# A nanobody against glutaredoxin

The target is glutaredoxin from Pseudomonadota: MAKTTIYTTRFCPYCLAAKALLRKKGVDFEEIDVSGDPEGRARMTQKAGGRHTVPQIFIAGTHVGGFDDLSAMDRAGKLDRLLTSEAGATP

The starting nanobody, numbered sequentially along its chain: QVQLQESGGGLEQPGGSLRLSCATSGVTLSDYPIGWYRQAPGKQRELVATFLSEDYALYADFVEGRFTISRDNAKNTVYLQMNGLRPEDTAVYYCHAFPRDGYDYDEDPYWGQGTQVTVSS

Predicted starting complex, target first:
Amino acid sequence: MAKTTIYTTRFCPYCLAAKALLRKKGVDFEEIDVSGDPEGRARMTQKAGGRHTVPQIFIAGTHVGGFDDLSAMDRAGKLDRLLTSEAGATP
Amino acid sequence: QVQLQESGGGLEQPGGSLRLSCATSGVTLSDYPIGWYRQAPGKQRELVATFLSEDYALYADFVEGRFTISRDNAKNTVYLQMNGLRPEDTAVYYCHAFPRDGYDYDEDPYWGQGTQVTVSS
């Protein structure tokens, strides 16, 4: 599985939805909680091309975007391919 | 300024029903995700149900089809219809609003004061 990182805040509903989708795909993601962390929020924003909202999702170094973007990618059949494209199956 | 006021909690029997209300001001319901969390004594606050868009709602797995979130935009009110109540549903239920665009993204989400739901064992 490709490395997946999600930036969140504690009670963000879209963050919860994004994590739920990733869990259904069997993804073991890294969560970076930026609640009350302006420096962490700024670092996320820089990596996300100026997007300051949560969630922000990165898969195999690719900036997917937020929950709407992740969901759209899944509906288009692109998410499964991205999740497996870099490393293939782990033993 | 955002204000959230919950009501409708109370004591019920297992299998019973309650309807929670959250009166809102300072928000447009179509602009904010809005919904319900709960917190039982000694546990972390957890999602119950929330609107993510006008007609799309996310439910926690434990809801199992027993609860329905709804809203009346003319009254700026969000509801949680709770059916098939179980003792494990006993908790303080909080209305929650989260700014989608982070108008003030250094602030915590908005919470009401909570309404107690108690389901006898």

All structures and binding effects here are computed rather than measured, and may be mistaken.

## CDR3 and CDR2 at the target's surface

Estimate whether changing the binder's arginine 100 to phenylalanine and tyrosine 105 to glutamate improves, impairs or maintains binding. It likely maintains it, so the starting design remains the running best. In CDR3, Phe100 gives up arginine's salt bridge with the target's Asp68 and keeps only a backbone hydrogen bond to Tyr14. Glu105 turns a contact with the target's Arg41 into a salt bridge. The pose shifts, and gains and losses may cancel.

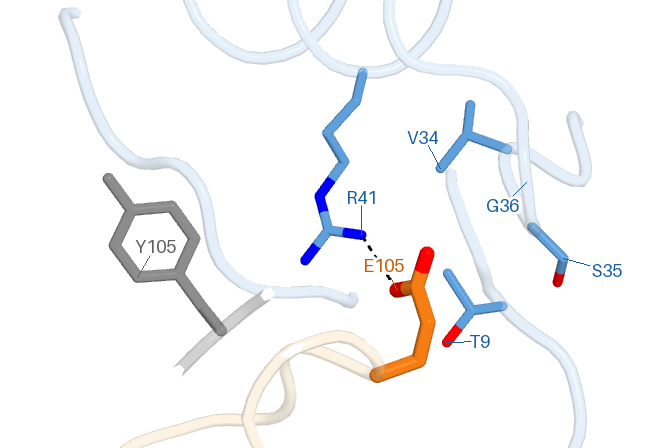
Tyrosine 105 to glutamate near the target's Arg41, with the old side chain gray (overlaid on the new pose), the new one orange and target residues blue. Dashes in these pictures mark polar contacts in a single prediction; a bond that most other predictions lack is treated as absent in the text.

Does leucine 58 to lysine disrupt association with the target? Yes, it is predicted to. This CDR2 leucine rests against the target's helical Leu16 and Ala17, a nonpolar patch that probably suits a charge poorly. The variant cannot be placed reliably, so its contacts are unknown.

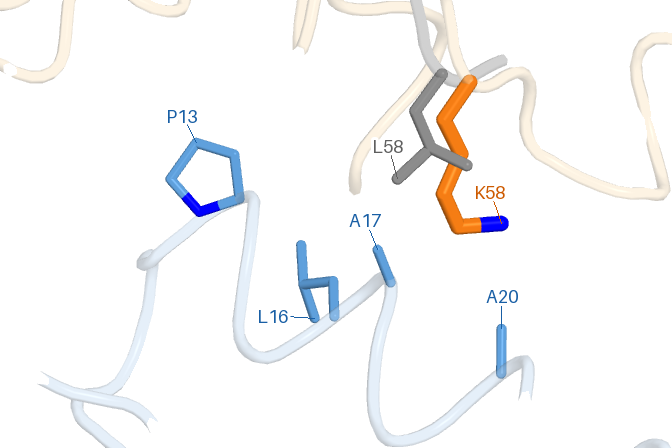
Leucine 58 to lysine, with the target's Pro13, Leu16, Ala17 and Ala20.

What is the net effect of leucine 52 to asparagine with leucine 58 to proline? A predicted loss in binding. Leu52, also in CDR2, covers the target's Pro13 and Tyr14, so both substitutions remove nonpolar bulk from the same helix. Proline may also strain the backbone, but no dependable pose emerges to test either idea.

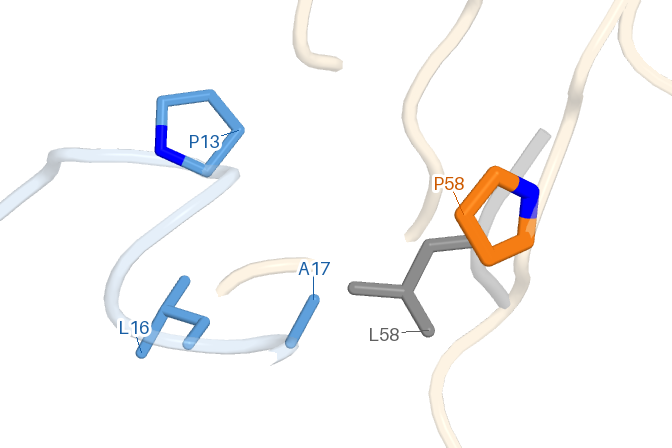
Leucine 58 to proline, laid onto the earlier pose beside the target's Pro13, Leu16 and Ala17.

Do tyrosine 56 to arginine and proline 109 to lysine weaken or strengthen the binder's grip? They strengthen it in the prediction, and both enter the running best. Neither old residue holds a steady contact. Arg56 in CDR2 reaches the target's Phe67, though it lies near the like-charged Arg75, while Lys109 in CDR3 stays free. The pose shifts: the binder's Phe98 meets the target's Tyr14, and the backbones of Pro99 and Arg100 hydrogen-bond to it, replacing contacts from Pro33 and Leu52's backbone. This trial cannot credit either substitution alone.

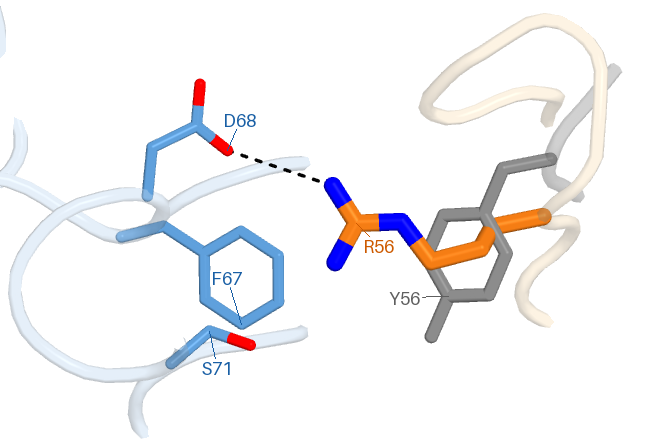
Tyrosine 56 to arginine, with the target's Phe67, Asp68 and Ser71.

## Around the target's Pro13 and Tyr14

Give a verdict on proline 33 to arginine with tyrosine 103 to phenylalanine: tighter, looser or the same? Looser, as modelled. Arg33 in CDR1 makes a hydrogen bond to the target's Tyr14, which proline only grazes. However, CDR3's Tyr103 lies against the target's Phe11, Cys12, Pro13 and Val54, with a backbone hydrogen bond to Val54, whereas Phe103 meets only His52. That loss may outweigh the new bond.

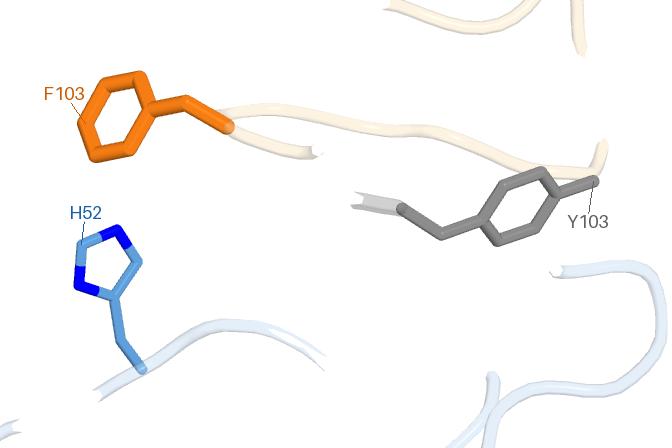
Tyrosine 103 to phenylalanine beside the target's His52, with the old binder laid onto the new pose.

Estimate how phenylalanine 98 to leucine with glutamate 107 to lysine affects binding. It likely impairs it greatly. In CDR3, Phe98 covers the target's Pro13 and Tyr14, while leucine just brushes Pro13. Lys107 forfeits glutamate's salt bridge to the target's Arg10 and its contact with Phe11. The pose shifts, and the backbone bonds from binder residues 99 and 100 disappear. Either substitution could be responsible.

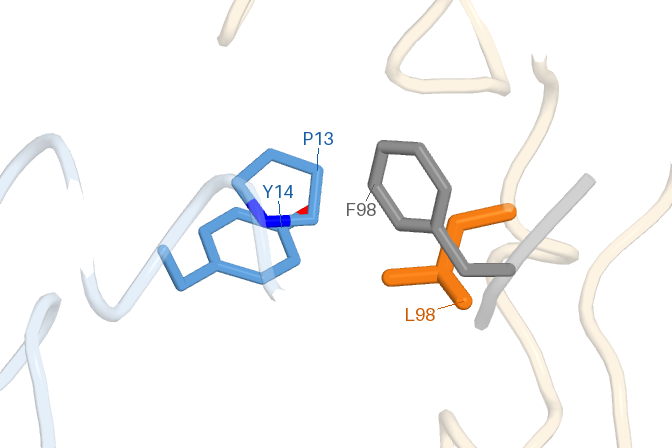
Phenylalanine 98 to leucine, with the target's Pro13 and Tyr14.

Does leucine 58 to serine with aspartate 101 to tyrosine disrupt association? Yes, according to the prediction. Small, polar Ser58 loses hold of the target's Leu16 and Ala17, while position 101 in CDR3 skims the target's Tyr14 with either side chain. The uncovered nonpolar patch is the likelier cause.

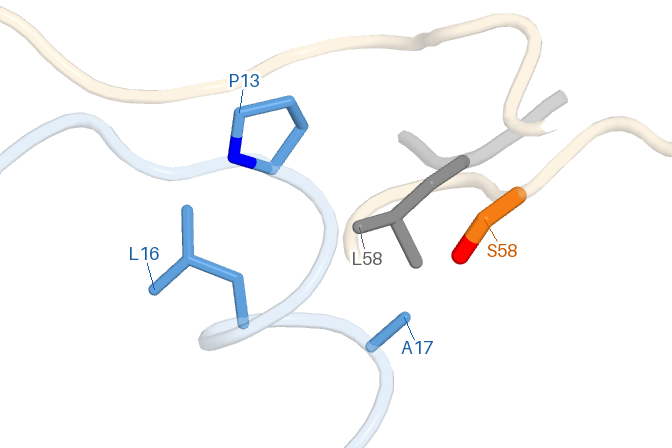
Leucine 58 to serine, with the target's Pro13, Leu16 and Ala17.

## The target's Phe67 and its surroundings

What is the net effect of returning arginine 56 to tyrosine while changing tyrosine 105 to asparagine? Essentially none is predicted, and the running best stands. Tyr56 loses the contact with the target's Phe67 but also removes a positive charge near Arg75. Asn105 gives up only a faint touch on the target's Arg41. Neither position appears essential.

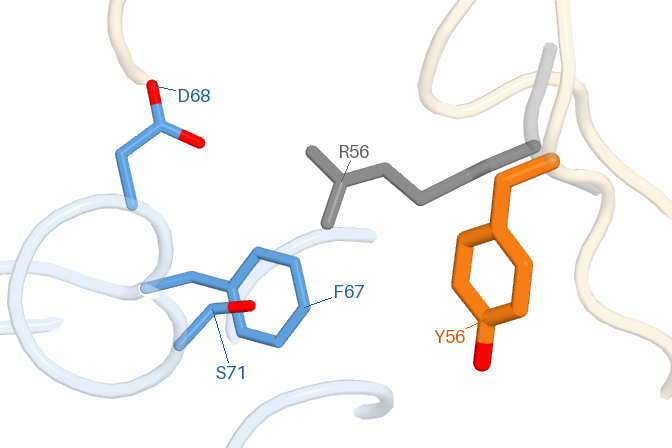
Arginine 56 to tyrosine, with the target's Phe67, Asp68 and Ser71.

Does arginine 56 to serine alone weaken or strengthen the grip? Neither: the modelled grip is about the same, so arginine stays. Serine makes no lasting contact, which suggests that touching the target's Phe67 from here adds little on balance. The earlier gain may owe more to position 109 or the shifted pose.

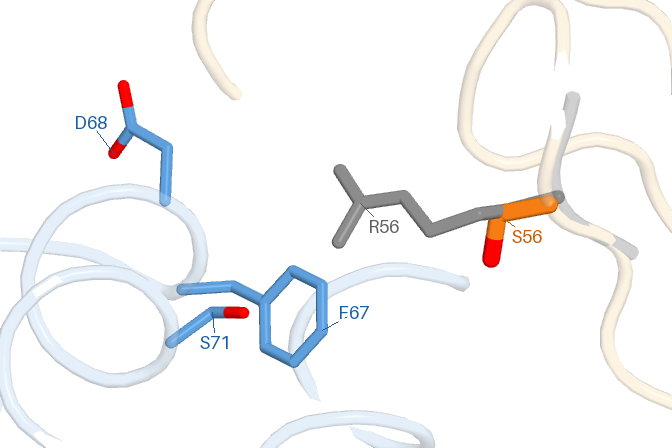
Arginine 56 to serine, with the target's Phe67, Asp68 and Ser71.

Is binding tighter, looser or the same with leucine 52 to methionine and leucine 58 to serine? It is predicted to be looser. Leu52 now spans the target's Pro13, Tyr14, Ala17 and Phe67, and methionine keeps only the first two. Ser58 does reach the target's Leu16 and Ala17 this time, but offers less nonpolar surface. The binder's Asp61 gains a salt bridge to the target's Arg23, apparently too little to compensate, and Tyr103 loses its backbone bond.

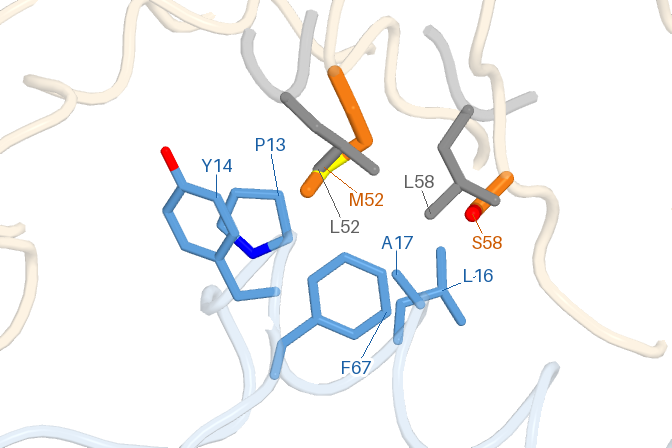
Leucine 52 to methionine and leucine 58 to serine, with the target's Pro13, Tyr14, Leu16, Ala17 and Phe67.

Estimate the effect of aspartate 101 to glutamate. It likely maintains binding, and is not carried forward from this trial. Aspartate hardly reaches the target's Tyr14, and the longer glutamate finds no steady partner. The binder's Glu107 loses its salt bridge to the target's Arg10 at no evident cost.

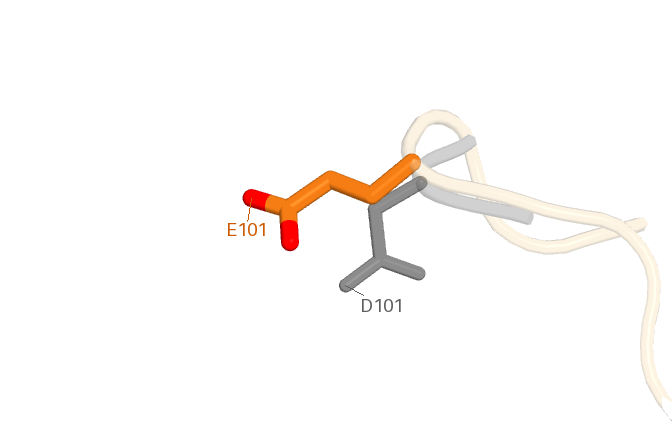
Aspartate 101 to glutamate, with no target residue close enough to draw.

## CDR2 along the helix bearing the target's Ala17

Does leucine 52 to valine with aspartate 104 to glutamate disrupt association? Yes, weaker association is expected. The shorter valine retains the target's Pro13 and Ala17 but misses Tyr14 and Phe67, and binder residues 99 and 100 lose their backbone bonds to Tyr14. Position 104 in CDR3 makes only glancing contacts either way, so valine's reduced reach is the more plausible cause.

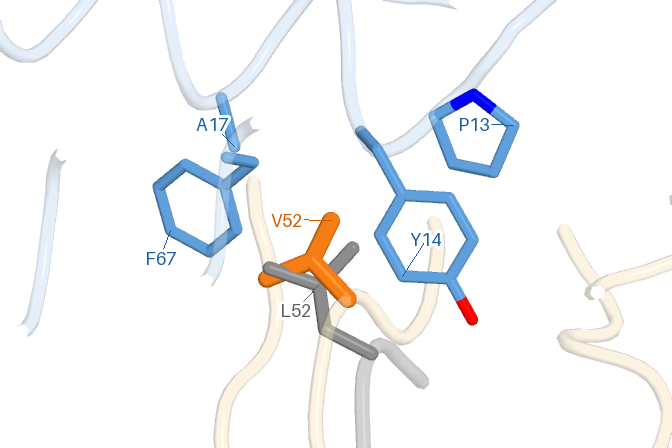
Leucine 52 to valine, with the target's Pro13, Tyr14, Ala17 and Phe67.

What is the net effect of leucine 52 to tryptophan with glycine 102 to tyrosine? A computed loss in binding. Tryptophan keeps the target's Pro13, Ala17 and Phe67 but loses Tyr14, and the same two backbone bonds vanish. In CDR3, Gly102 passes lightly over the target's Tyr14, Thr53 and Val54, while tyrosine grazes only Thr53. Added bulk at either position may disturb the fit around Tyr14.

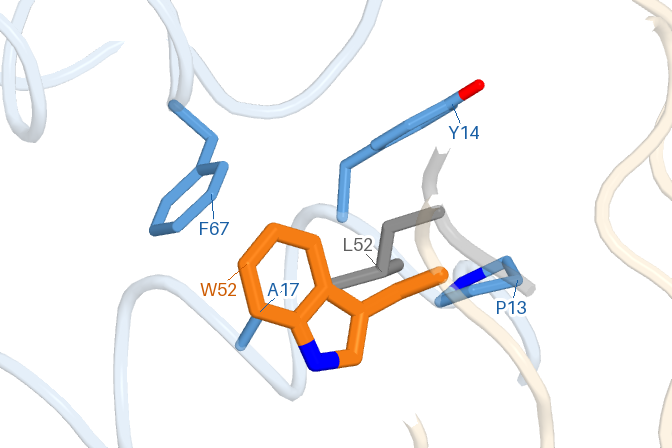
Leucine 52 to tryptophan, with the target's Pro13, Tyr14, Ala17 and Phe67.

Does leucine 58 to phenylalanine weaken or strengthen the grip? It is predicted to strengthen it, and Phe58 joins the running best. The ring keeps the target's Leu16 and Ala17 and extends to Ala20, one helical turn along. Small alanines leave room for a broad side chain, so greater nonpolar burial probably explains the gain, even though the binder's Tyr103 leaves the target's Phe11.

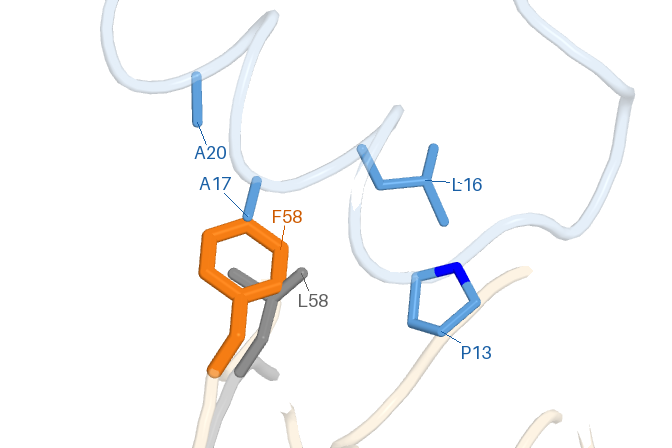
Leucine 58 to phenylalanine, with the target's Pro13, Leu16, Ala17 and Ala20.

## CDR3 and the target's Arg10 to Tyr14

Give a verdict on glutamate 107 to tyrosine: tighter, looser or the same? Looser, by prediction. Tyrosine trades contact with the target's Arg10 for Phe11, Cys12 and Pro13. The binder's Asp108 gains a salt bridge to that arginine, while Leu52 slips off the target's Ala17. These mostly favorable-looking changes do not explain the result.

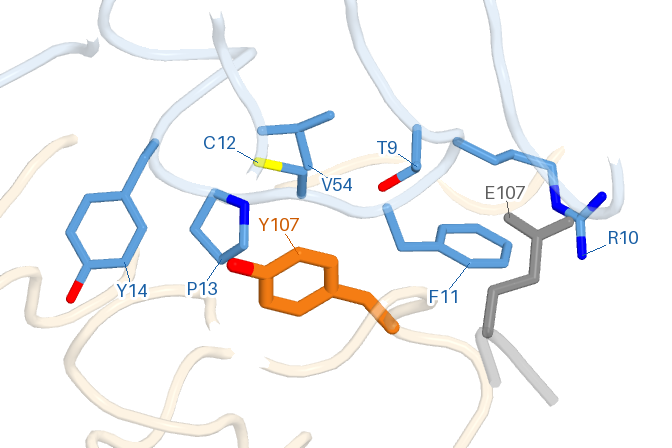
Glutamate 107 to tyrosine, with the target's Arg10, Phe11, Cys12 and Pro13.

Estimate the effect of phenylalanine 98 to leucine on its own. It likely impairs binding greatly. The ring spans the target's Cys12, Pro13 and Tyr14, while leucine holds only Pro13. Being nonpolar is evidently not enough, and a broad, flat face seems to matter. This substitution could also account for the large loss when it was paired with Lys107.

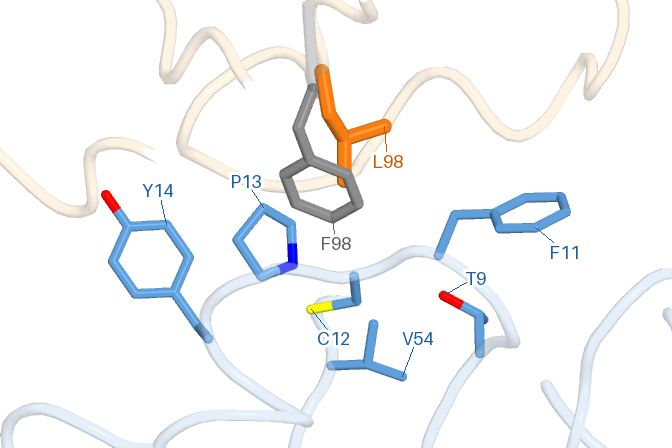
Phenylalanine 98 to leucine, with the target's Cys12, Pro13 and Tyr14.

Does aspartate 101 to glutamate with lysine 109 to glutamine disrupt association? No, association is predicted to improve, and both enter the running best. Asp101 only brushes the target's His52 and Thr53. In a shifted pose, Glu101 lies against the target's Tyr14, Gly66, Phe67 and Asp68, bonding to Tyr14 through its own backbone. It also hydrogen-bonds to the backbone of Phe67 and Asp68. Exposed amides at the start of a helix suit a carboxylate, which may offset Asp68's like charge. Gln109 lightly touches the target's Arg10 and Phe11, where lysine had no steady contact. Glutamate alone made no difference earlier, so its fit may depend on Gln109, Phe58 or both.

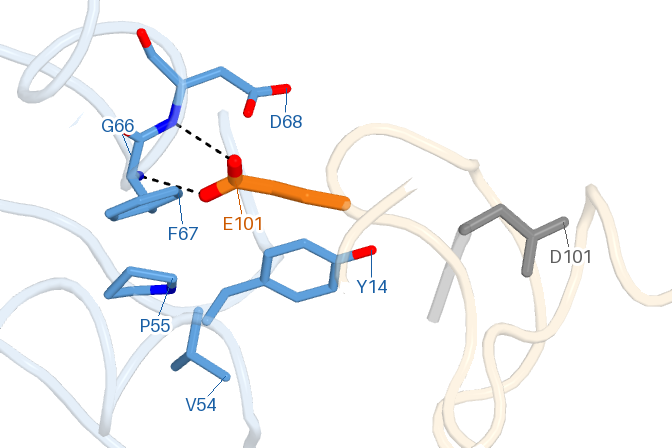
Aspartate 101 to glutamate, with the old binder laid onto the new pose beside the target's Tyr14, Gly66, Phe67 and Asp68.

What is the net effect of glutamate 101 to tryptophan with glutamate 107 to aspartate? A large predicted loss. Tryptophan cannot accept hydrogen bonds as a carboxylate does, and all steady contacts at position 101 disappear. Position 107 has none before or after, which points to the loss of Glu101, though this trial does not isolate it.

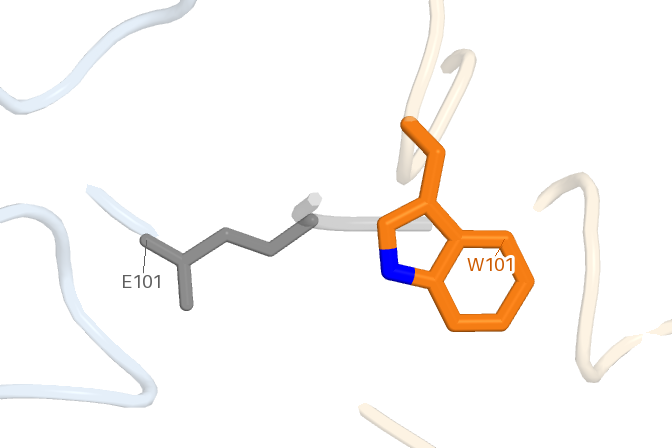
Glutamate 101 to tryptophan, with the old binder laid onto the new pose and no target residue close enough to draw.

Does threonine 50 to tyrosine weaken or strengthen the grip? Neither: the predicted grip is essentially unchanged, and threonine stays. Both side chains touch the target's Pro13 from CDR2. The binder's Leu47 gains contact with that proline, while Glu101 loses its backbone bond to the target's Tyr14, perhaps an even trade.

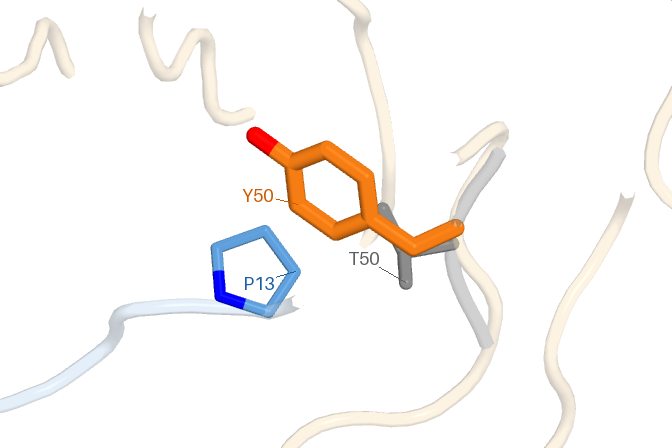
Threonine 50 to tyrosine, with the target's Pro13.

## What this target wants

The best design overall carries Arg56, Phe58, Glu101 and Gln109, and is predicted to bind far better than the start: QVQLQESGGGLEQPGGSLRLSCATSGVTLSDYPIGWYRQAPGKQRELVATFLSEDRAFYADFVEGRFTISRDNAKNTVYLQMNGLRPEDTAVYYCHAFPREGYDYDEDQYWGQGTQVTVSS

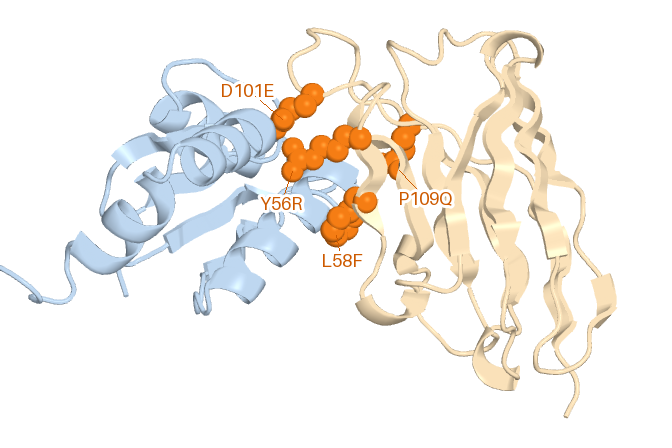
The final complex, with the target pale blue, the binder pale orange and side chains that differ from the start as orange spheres.

The predictions favor close nonpolar cover from the target's Phe11 to Ala20. The binder's framework residues Tyr37, Arg45 and Trp111 meet Phe11, and Leu47 meets Leu16, though none is varied here. Position 98 favors phenylalanine across the target's Cys12, Pro13 and Tyr14, and position 58 a large nonpolar side chain over Leu16, Ala17 and Ala20. Position 52 does best with leucine, although every alternative comes with a second substitution.

The main polar anchor appears to be the binder's Glu101, bonded to the target's backbone at Phe67 and Asp68 and seen there only alongside Phe58 and Gln109. Binder positions 50, 56 and 105 tolerate the changes tried.

The predictions argue against leucine at binder position 98, charged or small residues at 58, tyrosine at 107 and tryptophan in place of an engaged Glu101.